Biochemist: A phenylalanine near the end of the target sequence lies against two helices of an 84-residue minibinder. The target comes from axonemal dynein heavy chain 6 of Mizuhopecten yessoensis: MDKVKKSDLVELKALNAPPQDVKEILAATMTLLGKENARDYRTAKRELGSSTFLKTLSTFDVDSVSVEAAKKANEYIQGITVESVRKVSGASVSMFCWVQDVISQTEQIVIDFRAT

The binder starts as: SALRKAVIKAYQILMMMVAIFEGLEEAEIIKKYDPKKAEKMASKLLEEKFKYAKLLRKVFKENPGKKSEILEGAKELKREIQSQ

Structural biologist: Every structure and outcome here is a computed prediction, with no experimental confirmation.

Biochemist: Does Ile20Val/Phe21Ala/Ala42Lys make a better or worse binder?

Structural biologist: A better one, by prediction, so it becomes the current lead. Binder Phe21 rests on target Glu107 and Val110, whereas alanine only grazes target Arg114. The new lysine brushes target Gln78, and position 20 makes no lasting contact. These contacts don't explain the gain.

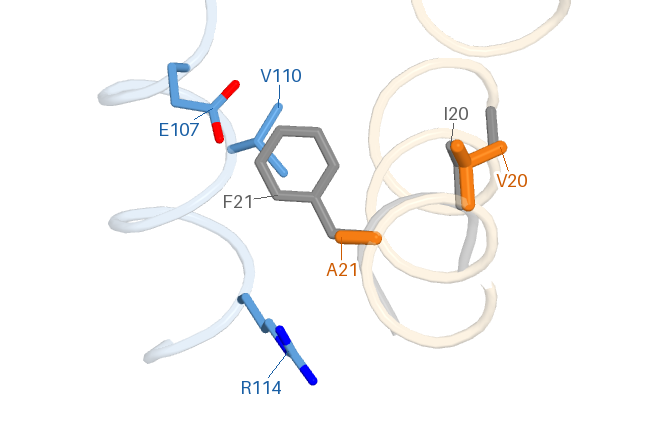
Phe21Ala and Ile20Val, with old side chains gray, new ones orange, and target Glu107, Val110 and Arg114 blue. The close-ups each come from a single predicted structure, whose polar contacts are dashed; a bond that most other predictions lack is treated as absent in the text.

Biochemist: What's the likely effect of Leu14Phe/Val18Ile/Arg57Gln?

Structural biologist: A large predicted loss, with no reliable placement of the binder. In the lead, Leu14 and Val18 meet target Phe113, and Arg57 pairs with target Asp63. Crowding the ring or removing the charge could be responsible.

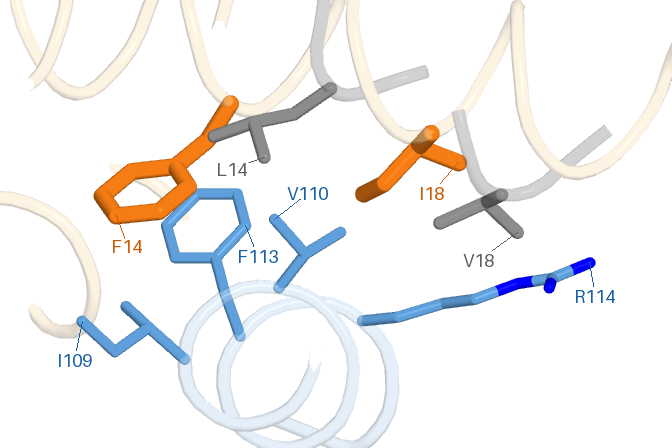
Leu14Phe and Val18Ile with target Val110, Phe113 and Arg114.

Biochemist: With Lys49Arg/Lys61Gly, would binding suffer?

Structural biologist: Yes, severely, the prediction says. The binder loses salt bridges from Lys49 to target Glu107 and from Lys61 to target Asp63. Its Phe50 also leaves target Lys71 and Ile103.

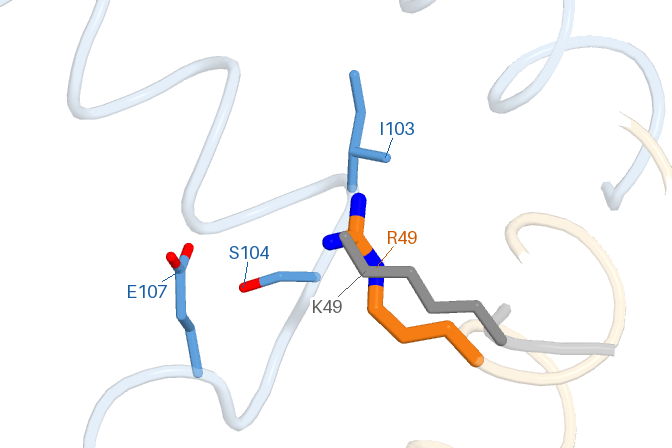
Lys49Arg with target Ile103, Ser104 and Glu107.

Biochemist: Does Tyr11Ile/Lys49Arg push affinity up or down?

Structural biologist: Far down, as modelled. Isoleucine keeps the tyrosine's contact with target Phe113, but arginine again fails to pair with target Glu107, and binder Phe50 loses the same partners. Positive charge alone seems insufficient at position 49.

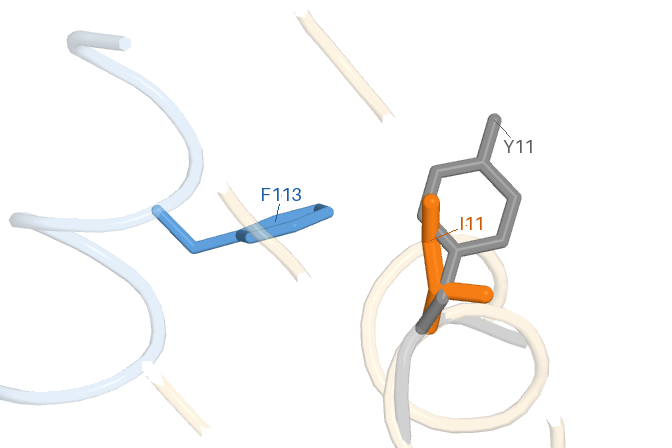
Tyr11Ile with target Phe113, the old binder overlaid on the new pose.

Biochemist: Is the binder better or worse with Ser43Asp/Lys51Gly/Leu55Glu?

Structural biologist: Predicted better, and this becomes the current lead. Binder position 43 trades a hydrogen bond to target Lys71 for a salt bridge, plausibly outweighing repulsion from nearby target Glu75. The other two positions hardly engage the target, though they may contribute.

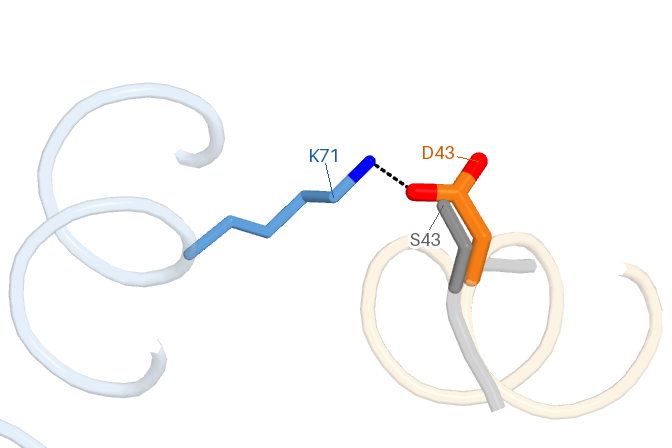
Ser43Asp with target Lys71.

Biochemist: What should I expect from Lys49Gln/Lys75Gln/Lys78Tyr?

Structural biologist: A large loss in computed binding. Binder Gln75 gains a backbone hydrogen bond to target Asp112, but tyrosine drops those that Lys78 donates to target Phe113, Arg114 and Thr116. Neutral Gln49 also forfeits the bridge to target Glu107.

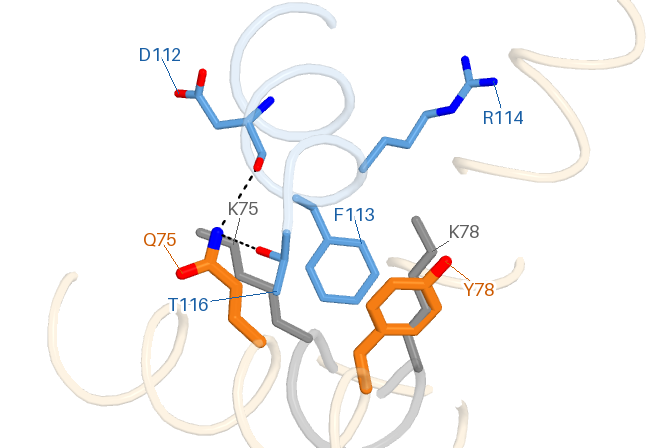
Lys78Tyr and Lys75Gln with target Asp112, Phe113, Arg114 and Thr116.

Biochemist: Would Asp43Arg/Leu46Lys hurt binding?

Structural biologist: Yes, predicted binding falls sharply. The bridge to target Lys71 disappears, while the new arginine and lysine merely skim target Glu75 and Asn74. Added positive charge near that target lysine is probably unwelcome.

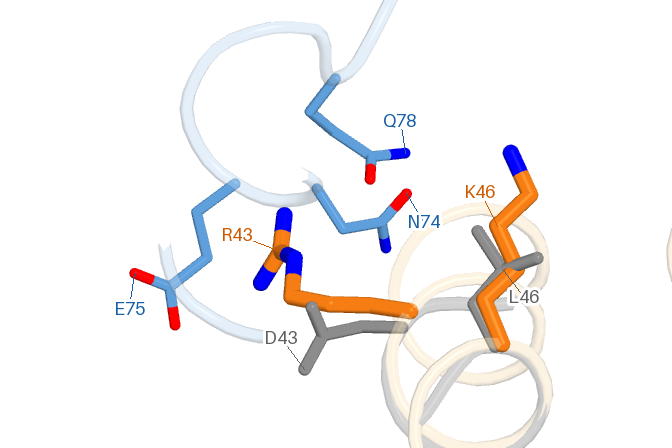
Asp43Arg and Leu46Lys with target Asn74, Glu75 and Gln78, the old binder overlaid on the new pose.

Biochemist: Which way does Glu22Gln/Asp43Ser/Lys49Arg move affinity?

Structural biologist: Steeply down, by prediction. Serine returns to hydrogen bonding with target Lys71, and arginine only grazes target Glu107, so both salt bridges go. Binder position 22 stays marginal.

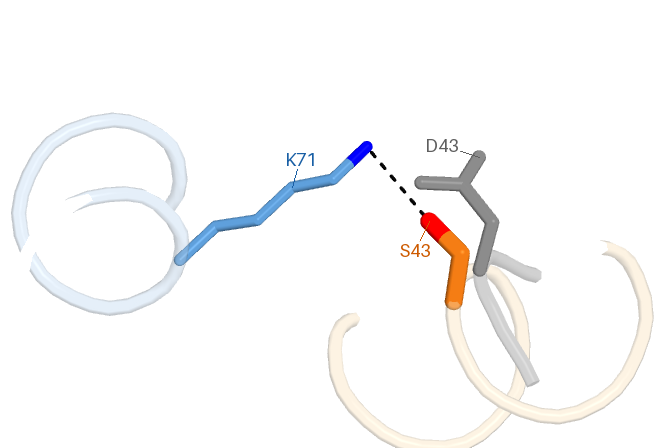
Asp43Ser with target Lys71.

Biochemist: Does Leu14Ser/Lys75Arg give a better or worse binder?

Structural biologist: A far worse one, as computed. The positions still touch target Phe113 and Thr116 respectively, although binder Lys54 loses its hydrogen bond to target Val65's backbone. Small, polar serine may cover the aromatic ring poorly.

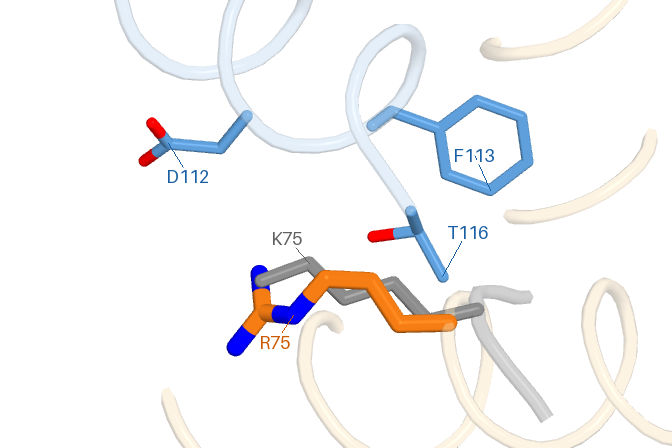
Lys75Arg with target Asp112, Phe113 and Thr116.

Biochemist: What is Met15Gln/Met17Tyr/Glu22Gln likely to do?

Structural biologist: Weaken predicted binding. Tyrosine keeps the contact with target Val110 and adds a backbone hydrogen bond to target Gln105. However, binder Gln15 nearly lets go of target Phe113, and binder Phe50 loses target Asn74, which may cost more.

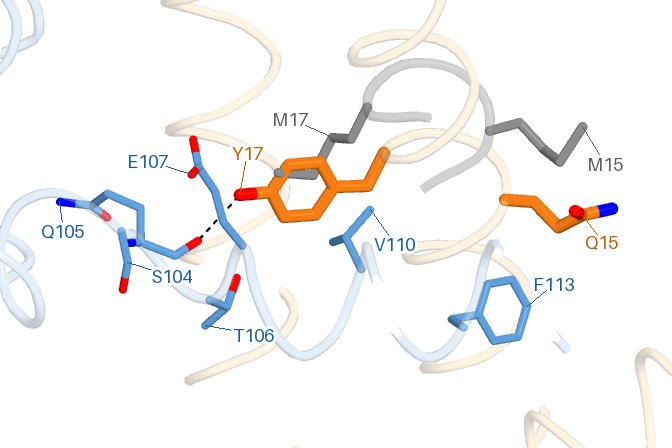
Met17Tyr and Met15Gln with target Gln105, Val110 and Phe113.

Biochemist: Would binding suffer with Met15Glu/Glu48Leu?

Structural biologist: No, it is predicted to improve, making this the current lead. Glutamate lies against target Phe113 as methionine does, and binder position 48 has no stable partner either way. The contacts leave the improvement unexplained.

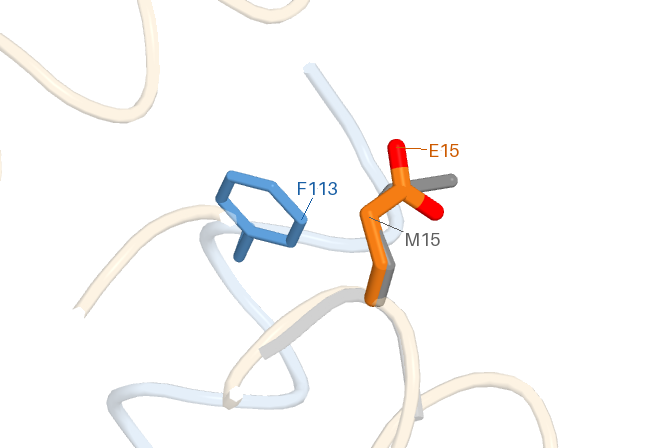
Met15Glu with target Phe113.

Biochemist: Does Asp43Gly/Phe50Lys raise or lower affinity?

Structural biologist: It greatly lowers modelled affinity. Binder Phe50 nestles among target Val67, Ala70, Lys71, Asn74 and Ile103. Lysine holds none of them, presumably because its charge suits this largely nonpolar patch badly. The bridges to target Lys71 and Glu107 vanish too.

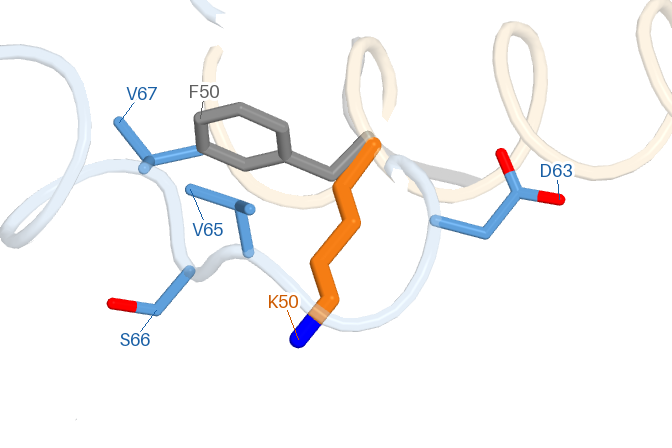
Phe50Lys with target Asp63, Val65, Ser66 and Val67, the old binder overlaid on the new pose.

Biochemist: Better or worse with Glu15Met/Gly51Lys?

Structural biologist: Worse, in the prediction. Both restore starting residues, with methionine still against target Phe113 and lysine just reaching target Val67. The unchanged contacts offer no reason.

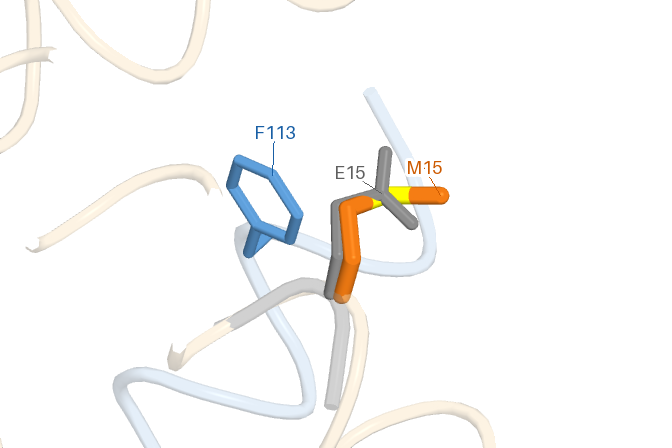
Glu15Met with target Phe113.

Biochemist: What's the likely effect of Val18Ile/Arg57Tyr/Lys78Gln?

Structural biologist: A large predicted loss. Isoleucine preserves valine's contacts, but tyrosine exchanges the bridge to target Asp63 for a hydrogen bond to target Gln105. Glutamine drops the lysine's backbone hydrogen bonds, so either missing charge could matter.

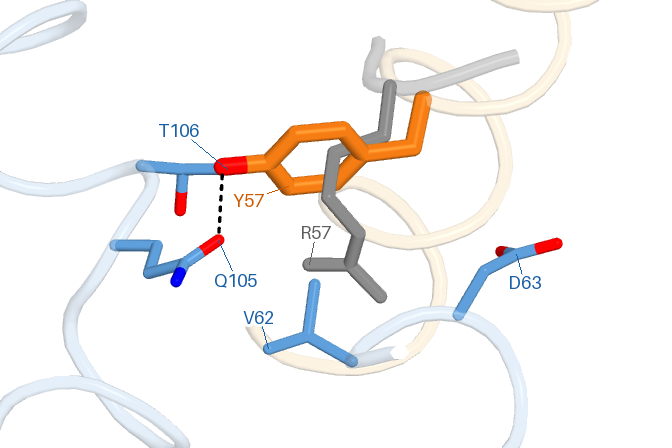
Arg57Tyr with target Asp63, Gln105 and Thr106.

Biochemist: Would Ala53Leu/Lys67Gln/Ala74Trp impair binding?

Structural biologist: Yes, heavily, and the predicted pose becomes uncertain. In the lead, Ala53 sits against target Thr106, while Lys67 and Ala74 brush target Ile109 and Phe113. Bulky replacements for the alanines may not fit.

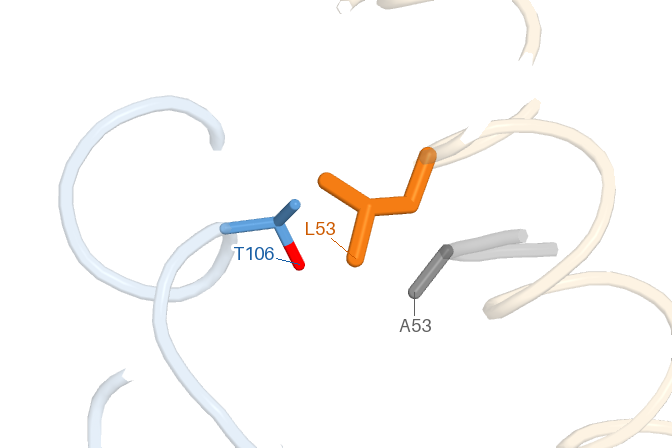
Ala53Leu with target Thr106.

Biochemist: Does Leu56Asp/Phe60Leu/Lys78Glu send affinity up or down?

Structural biologist: Down, as modelled, and the binder shifts. Its positions 56 and 60 move from target Thr106 and Ile109 toward target Val110 and Ile111. Binder Glu78 pairs with target Arg114, apparently without compensating for lost backbone bonds and rearranged packing.

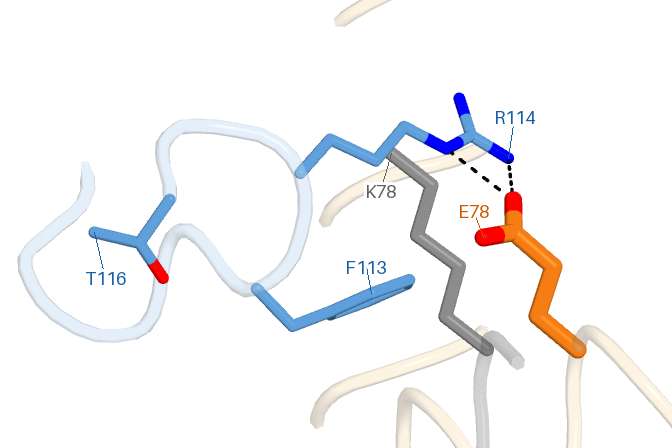
Lys78Glu with target Phe113, Arg114 and Thr116.

Biochemist: Is Glu15Phe/Lys75Asn better or worse?

Structural biologist: Neither; predicted binding stays comparable, and the current lead stands. The new ring only grazes target Phe113, while asparagine adds a hydrogen bond to target Thr116. Both positions may be tolerant, or the effects may cancel.

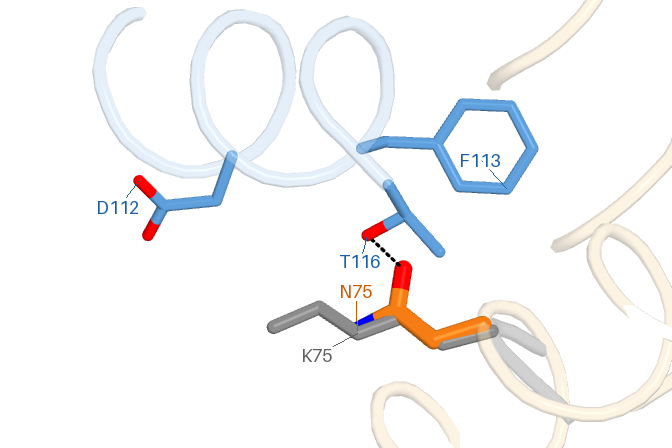
Lys75Asn with target Asp112, Phe113 and Thr116.

Biochemist: What would Arg57Lys/Leu71Phe/Arg79Lys probably do?

Structural biologist: Sharply reduce computed binding. Binder Phe71 extends from target Ile109 to Asp112 and Phe113, and binder Lys79 keeps target Thr116. But binder Lys57 touches target Asp63 without a salt bridge, suggesting that arginine's reach or geometry matters.

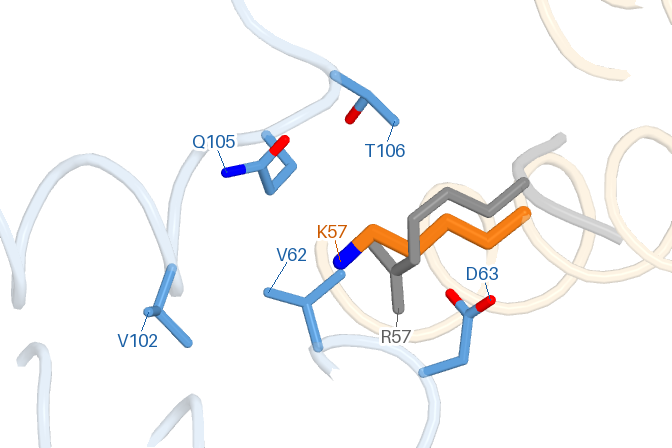
Arg57Lys with target Val62, Asp63 and Gln105.

Biochemist: Which design comes out best?

Structural biologist: The one carrying Met15Glu/Ile20Val/Phe21Ala/Ala42Lys/Ser43Asp/Glu48Leu/Lys51Gly/Leu55Glu, predicted to bind far better than the start: SALRKAVIKAYQILEMMVAVAEGLEEAEIIKKYDPKKAEKMKDKLLELKFGYAKELRKVFKENPGKKSEILEGAKELKREIQSQ

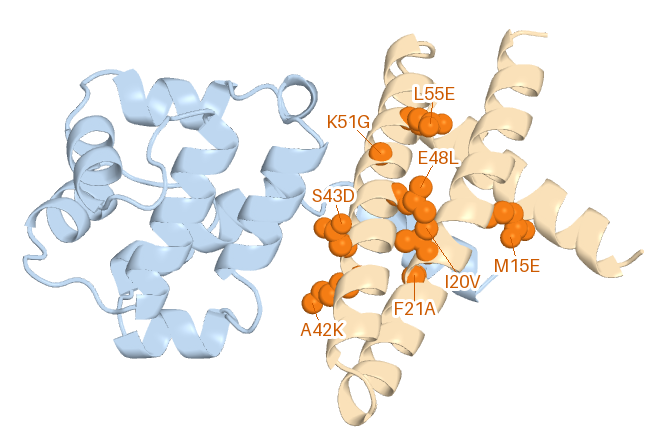
The final complex, with the target pale blue, the binder pale orange and substituted side chains as orange spheres.

Biochemist: So what does this target want from a binder?

Structural biologist: The predictions favor an aromatic Phe50 in the target patch around Val67 and Ile103, with nonpolar Leu14 and Val18 against target Phe113. Around that packing they favor matched charges: binder Asp43 with target Lys71, Lys49 with target Glu107, and Arg57 and Lys61 with target Asp63. Binder Lys78 supplies hydrogen bonds to the backbone at the target's end.

They disfavor swapping lysine and arginine at binder positions 49 and 57, positive charge at 43 or 50, and bulk at 53 and 74. Because the substitutions come in groups, each preference remains an inference.